# Side-chain swaps in an antibody Fv against an Xre family protein

The target, a putative bacterial Xre family DNA-binding protein: MDMRRLVGRNAARIRRQKGLTQEQLAERSGLSQQYISGLEQGRRNPTVVTLFELATALGVSHVDLVQPD

The starting Fv: VH: EVQLVQSGAEVKKPGESLNISCKASGYDFIFSPIAWVRQLPGKGLEWMGIILPISGRTRYSPSFQGQVTISADKSISTAYLQWRSLKASDSAVYYCARYHVTKPEDLLWGRGTLVTVSS VL: QSVLTQPPSVSGAPGQRVTISCAGSSSNIGSGDGFYWYQQLPGTAPKLLIYGNNKRPSGVPDRFSGSKSGTSASLAITGLQAEDEADYYCQSGFDYAFGRGVFGTGTKVTVL

In silico complex, binder last:
């Protein structure tokens, strides 16, 4: 398992817990919906800054995005 | 001690430029978004926009897009709200607010900056 | 343009209960982070009263309570006191950045 799949699963789970669609998260984060979809599928390798911005948009710590399950 | 200190009141004429500031202390500036909020005399609160200081990324309310510039200087933990050319309708109190990413209860407001634009 | 609609004013006698509605739409629903409520006393900056629909920060009396129903929120003040005379604003937790942007139109609470 690589870190991209771990981050993708965490992002999808947290987004759903917050009641957000991928489009809504894209609008909040300034990332495209296509990027969010790819990230959640483990197909994107975000920079550390992008990861922090995504966590900020979700209202969680960036640690929550990288935490093992 | 966590605080936001806003620059002092301004009296300006239409057409002049203005830069007002919001200096943060007592927390790590780059990790918390800062928003700007306008309050026209006798009116409600209007969200203007926000900056993420770590990246400099900004987002604006549609009503304020192109009307003002929000920026930050990480080296002095300061956010700015800037006008190229003031209008009389810009007379208002302007607040900065720091959002805590994971603790919404820790929201922090500045005391406001009164801007008066008159000929 | 998105707006959260509040009544312009409500009033009550000391000790009474008042409620303030905050009507949203699908474009400005307080989903995700929920609705926020602020109290603004005359001449002061706003103060956070309620976050996440119904949670109170430390120091906010329990006579302030919030609720959400569908796209709308409500703030209740029970045991109304003279110091509760202020302007009250809701805010959607759903915006362009980090979940908070759109404010309600504001409600002036008058204590009779």
């Amino acid at each position: 398992m690589d870190m991209r799949r771990l981050v993708g699963r965490n992002a999808a789970r947290i987004r759903r817990q917050k009641g957000l669609t991928q489009e809504q998260l894209a609008e909040r984060s300034g990332l495209s919906q296509q990027y969010i979809s790819g990230l959640e599928q483990g197909r994107r390798n975000p920079t550390v800054v992008t990861l922090f911005e995504l966590a900020t948009a979700l209202g969680v710590s960036h640690v929550d995005l990288v935490q093992p399950d | 001690e966590v605080q936001l200190v806003q620059s002092g009141a301004e009296v300006k004429k239409p057409g002049e430029s203005l830069n007002i500031s919001c200096k943060a202390s007592g927390y790590d500036f780059i990790f918390s978004p800062i928003a700007w909020v306008r309050q026209l005399p006798g009116k409600g609160l209007e969200w203007m926009g926000i900056i993420l200081p770590i990246s400099g990324r900004t987002r604006y309310s549609p009503s304020f897009q192109g009307q003002v510039t929000i920026s930050a200087d990480k080296s002095i933990s300061t956010a700015y709200l800037q006008w190229r050319s003031l209008k009389a309708s810009d007379s208002a109190v302007y607040y900065c607010a720091r959002y805590h990413v994971t603790k919404p209860e820790d929201l922090l407001w500045g005391r406001g900056t009164l801007v008066t634009v008159s000929s | 343009q998105s707006v959260l609609t509040q009544p312009p004013s409500v009033s009550g006698a000391p000790g009474q209960r008042v409620t303030i509605s905050c009507a949203g739409s699908s474009s400005n629903i307080g989903s995700g982070d929920g609705f926020y409520w602020y109290q603004q006393l005359p001449g002061t900056a706003p103060k956070l009263l309620i976050y996440g629909n119904n949670k109170r920060p430390s120091g906010v009396p329990d006579r302030f309570s919030g609720s959400k129903s569908g796209t709308s929120a409500s703030l209740a003040i029970t045991g109304l006191q003279a110091e509760d005379e202020a302007d009250y604003y809701c805010q959607s937790g759903f915006d362009y950045a980090f979940g908070r942007g759109v404010f309600g139109t504001g409600t002036k609470v008058t204590v009779l």

The site spanned helical residues K18, Q24, E27–S29, F52, E53, T56 and A57, plus loop residues L20 and G59–S61. The heavy chain covered the stretch from F52 to S61, while the light chain lay mainly against K18, Q24 and R28. H: and L: mark the binder's heavy and light chains, each numbered sequentially, and unprefixed residues are the target's.

None of these binders was made or assayed, so all structures and binding effects are predictions. Each variant was built on the best design so far, called the reference.

## CDR-L3 and CDR-H3

L:A97G left computed binding about level, and the reference stayed. Alanine and glycine both only grazed R28, so the methyl group seemed to contribute little here. Elsewhere, the salt bridge from L:D33 to K18 was lost.

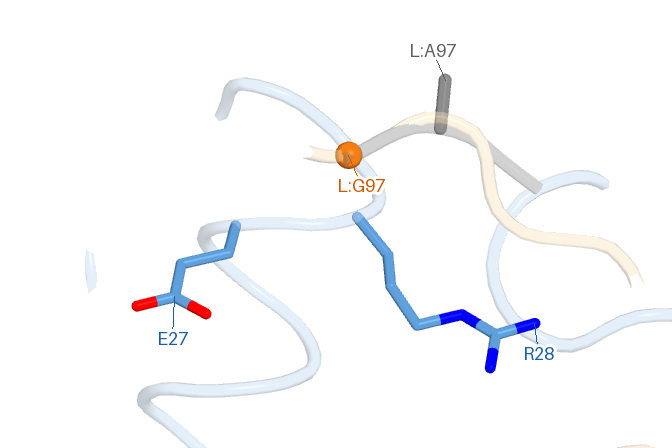
L:A97G near target E27 and R28, with the old side chain in gray, the new one in orange and target residues in blue. Here and below, any dashes link polar atoms that lie close in one sampled model; the discussion ignores those that don't recur across predictions.

H:V101A ranked lower and was dropped. The CDR-H3 valine had rested against T56, G59 and V60, whereas the alanine variant could not be placed reliably. Removing two methyl groups probably left that patch underfilled.

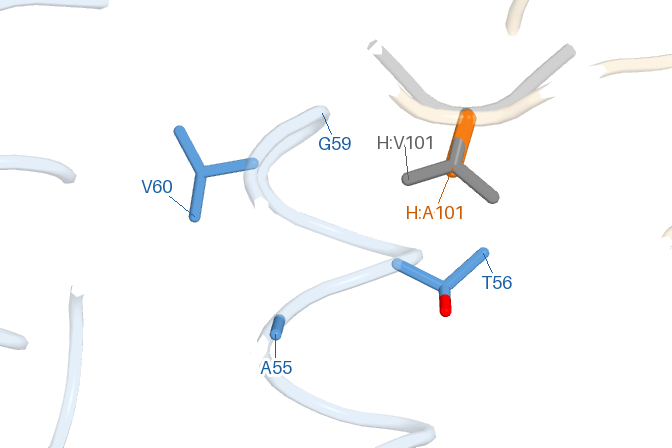
H:V101A with target A55, T56, G59 and V60.

With L:Y96E, computed binding went down sharply. The tyrosine had only brushed E27 and R28, and the variant had no trustworthy pose. Repulsion between the new carboxylate and E27 was a plausible cause, though an inferred one.

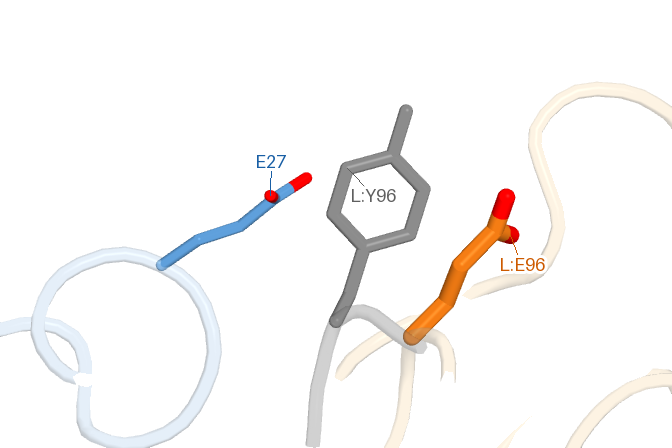
L:Y96E beside target E27.

Together, L:G93D and L:D95G outperformed the reference in silico and replaced it. Both positions had been marginal neighbors of R28. Now L:D93 formed a salt bridge and a backbone hydrogen bond with that arginine, while L:G95 had no lasting target contact. The loop's acid had apparently moved to a better place for pairing with R28, but neither swap was tried alone.

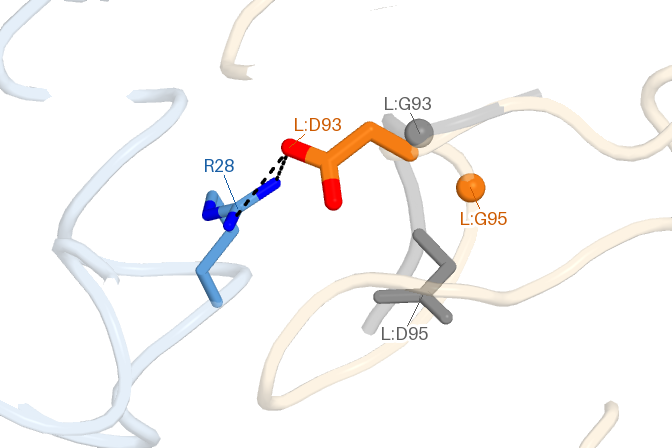
L:G93D and L:D95G around target R28.

## The E53 and R28 contacts

Pairing H:I54M with H:R57K made no clear difference to the ranking, and neither was kept. Methionine leaned on F52 as isoleucine had. Lysine retained the salt bridge to E53, trading arginine's packing there for a hydrogen bond to the S29 backbone. Preserving a hydrophobe and a positive charge seemed sufficient in this combination.

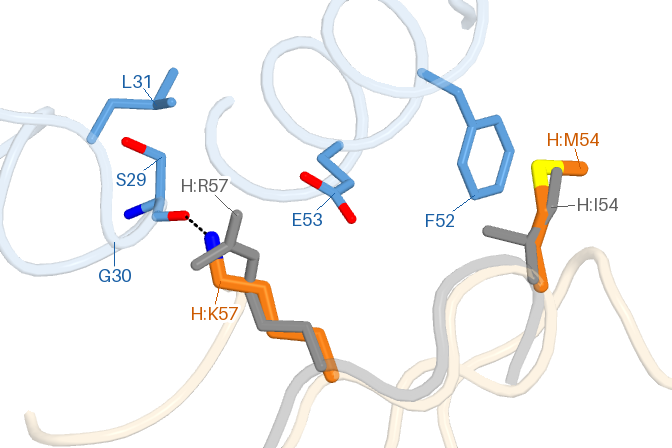
H:I54M and H:R57K with target S29, G30, L31, F52 and E53.

L:F98L was predicted to destabilize the complex. The phenylalanine had lain against T56 and A57, with its backbone hydrogen-bonded to that of R28. Leucine merely skimmed E27 and R28, and contacts from H:L52 to E53 and from L:N28 to Q24 also disappeared. The ring may have helped seat the whole Fv.

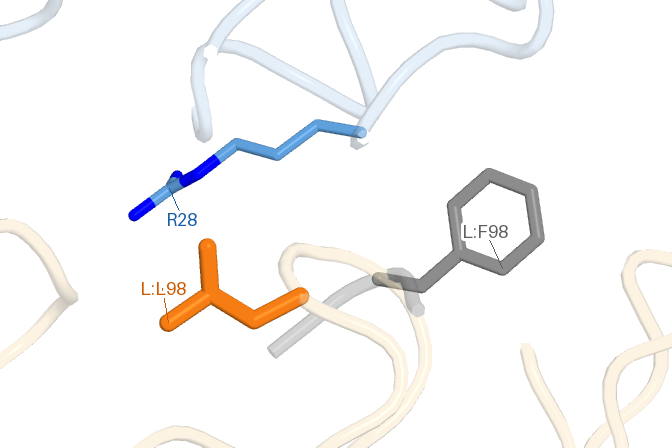
L:F98L near target R28, with the old binder laid onto the new pose.

L:A97G, now on the background of L:D93 and L:G95, ranked higher and became the reference. Alanine had grazed R28 and glycine made no consistent contact, so the contacts did not explain the gain. Glycine's backbone freedom may have suited the altered loop, which would fit its lack of effect in the original one.

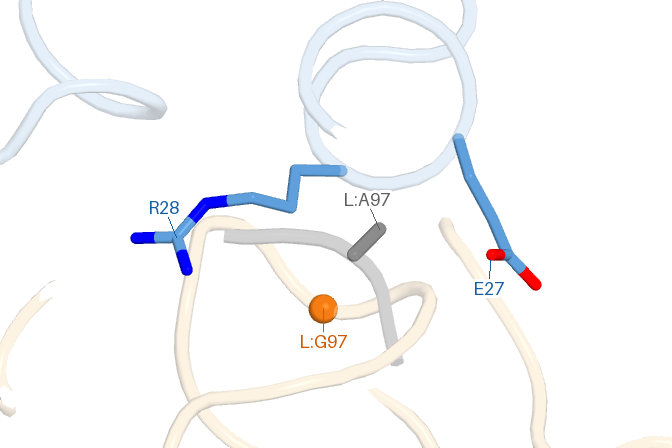
L:A97G beside target E27 and R28.

## CDR-H2 and the neighboring light-chain loops

For H:L52H, the predicted effect was strongly negative. Leucine had nestled against F52, E53 and T56, but histidine kept only faint contact with the last two. H:R59 gained a salt bridge to E27 and H:I54 reached E53, while L:N28 lost its packing with Q24. A flat, polar ring was probably a poor substitute for an aliphatic side chain here.

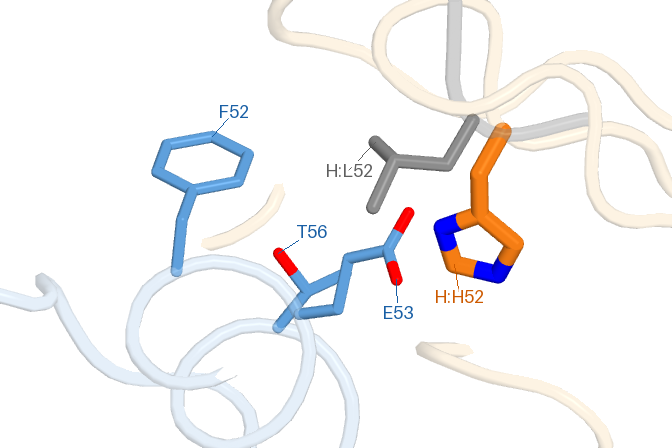
H:L52H with target F52, E53 and T56.

The double swap H:L52E and L:G32Q ranked far lower, with no dependable pose. In the reference, the leucine filled the F52/E53/T56 patch and the CDR-L1 glycine shared a backbone hydrogen bond with K18. Glutamate could have been repelled by E53, and glutamine could have strained CDR-L1, but their effects could not be separated.

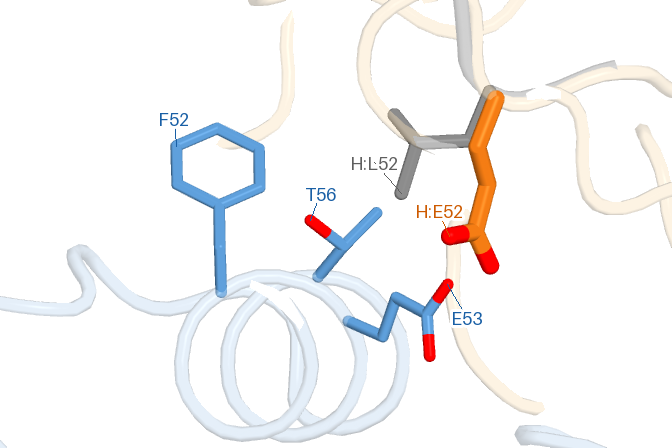
H:L52E near target F52, E53 and T56, with the variant laid onto the earlier design's pose.

H:R59W underperformed in silico by a wide margin. Arginine had hydrogen-bonded to the backbone of E27 and R28, which tryptophan hardly reached. New contacts from H:R57 to G30 and L:G95 to R28 came with losses at F52, E53 and Q24. Exposed backbone carbonyls likely suited a long, flexible donor better than a rigid indole.

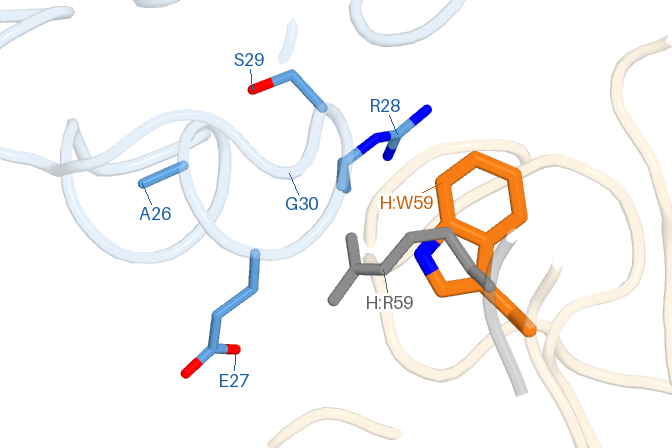
H:R59W along target A26 through G30.

Computed binding went up with L:Y96K, which was carried forward. Where tyrosine had been at the fringe of E27 and R28, lysine settled against E27. No salt bridge was seen, but a preference for positive charge near E27 would account for both this gain and the steep drop with glutamate.

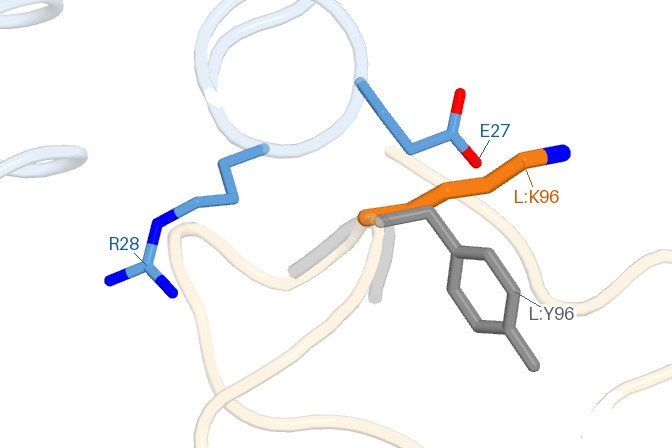
L:Y96K beside target E27 and R28.

## The surface around F52 and T56

H:S55Y was predicted to destabilize the complex severely. The CDR-H2 serine had sat against E53 and hydrogen-bonded to it. Tyrosine spread across V49, F52 and E53 but lost that bond, and contacts from H:P33 to T56, H:L52 to E53 and H:R59 to G30 vanished. Its bulk probably pushed the neighbors out of position.

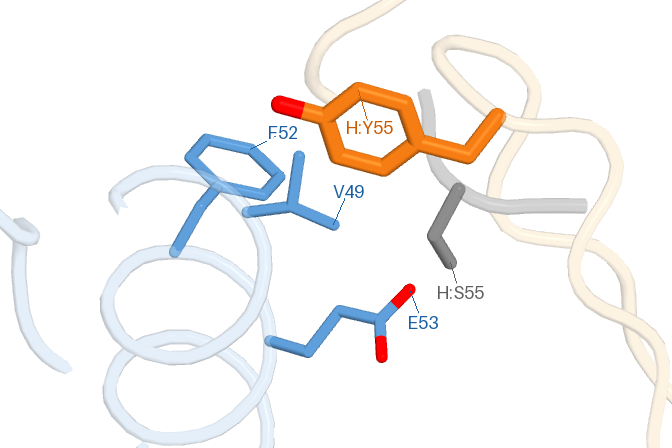
H:S55Y with target V49, F52 and E53.

Combining L:G97S and L:F98I gave a large negative predicted effect. Serine just reached R28, where glycine had no stable contact. Isoleucine only brushed R28 and T56, giving up phenylalanine's backbone hydrogen bond and its fit against S29, T56 and A57. CDR-H2 also lost packing with F52 and E53, although L:D33 gained a salt bridge to R28. This variant alone could not apportion the drop.

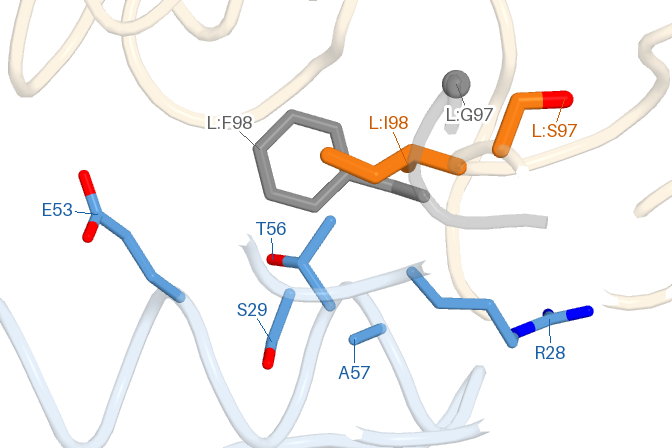
L:G97S and L:F98I with target R28, S29, E53, T56 and A57.

H:V101F ranked well below the reference. The ring met F52 instead of valine's partners T56 and G59, while H:L52 lost F52, and H:S55 and H:R57 lost packing with E53. Since alanine had also ranked lower, this spot appeared to need a side chain of about valine's size.

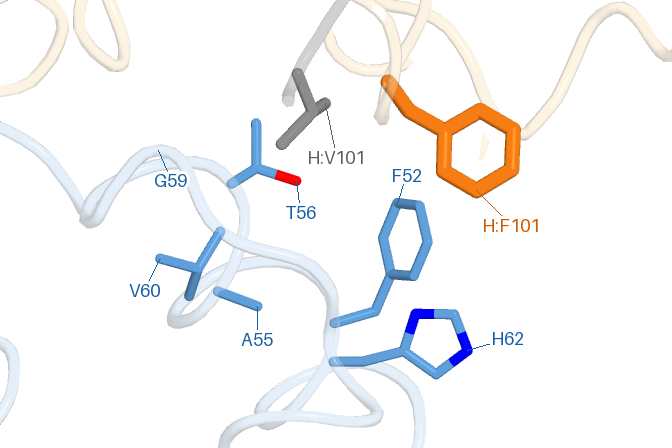
H:V101F with target F52, A55, T56, G59 and V60.

On its own, L:F98I sent computed binding steeply down. Only a slight touch on T56 remained of phenylalanine's contacts. H:P33 and H:L52 also came away from T56 and H:S55 lost packing with E53, despite a new backbone hydrogen bond from L:G95 to R28. Isoleucine was thus enough for a large drop without L:G97S, and neither aliphatic substitute had reproduced the ring's fit.

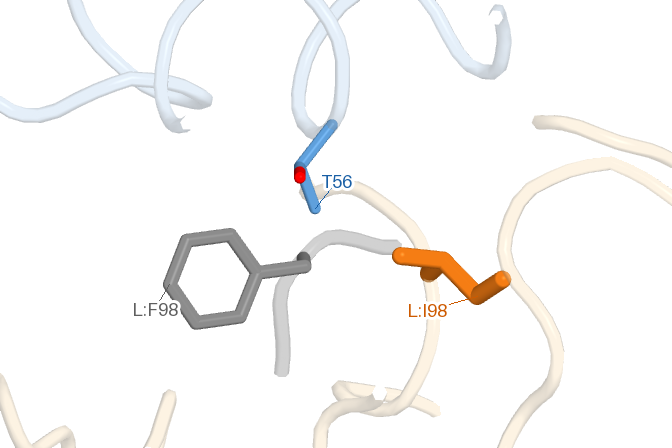
L:F98I near target T56, with the old binder laid onto the new pose.

## The interface as a whole

The best design carried L:G93D, L:D95G, L:Y96K and L:A97G, all in CDR-L3. It ranked far higher than the start and had a confidently predicted interface.

Its sequence: VH: EVQLVQSGAEVKKPGESLNISCKASGYDFIFSPIAWVRQLPGKGLEWMGIILPISGRTRYSPSFQGQVTISADKSISTAYLQWRSLKASDSAVYYCARYHVTKPEDLLWGRGTLVTVSS VL: QSVLTQPPSVSGAPGQRVTISCAGSSSNIGSGDGFYWYQQLPGTAPKLLIYGNNKRPSGVPDRFSGSKSGTSASLAITGLQAEDEADYYCQSDFGKGFGRGVFGTGTKVTVL

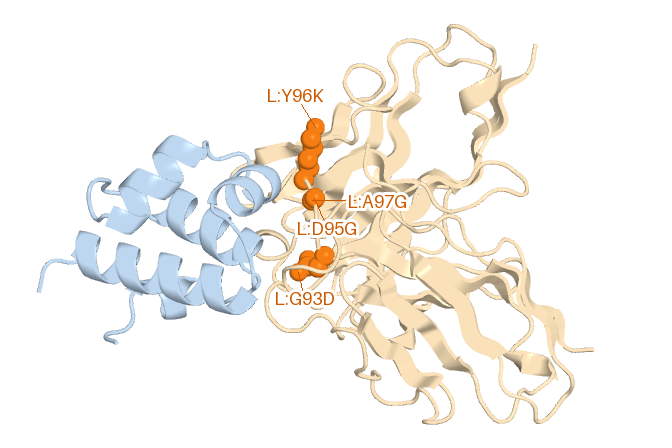
The final complex, with the target in pale blue, the binder in pale orange and side chains that differ from the start as orange spheres.

The predictions favored a closely fitted hydrophobic core around F52 and T56: aliphatic H:L52, valine-sized H:V101 and aromatic L:F98, flanked by H:F31, H:P33 and a hydrophobe at H:54. Around it they favored matched polar partners. E53 took a small hydrogen-bond donor at H:55 and a positive charge at H:57, while E27 took lysine at L:96 and a backbone hydrogen bond from H:R59. R28 paired with aspartate at L:93, in a loop with glycines at L:95 and L:97, and CDR-L1 held K18 and Q24.

The predictions argued against an acid at L:96, a polar residue at H:52, alanine at H:101, leucine or isoleucine at L:98, and large aromatics at H:55, H:59 or H:101.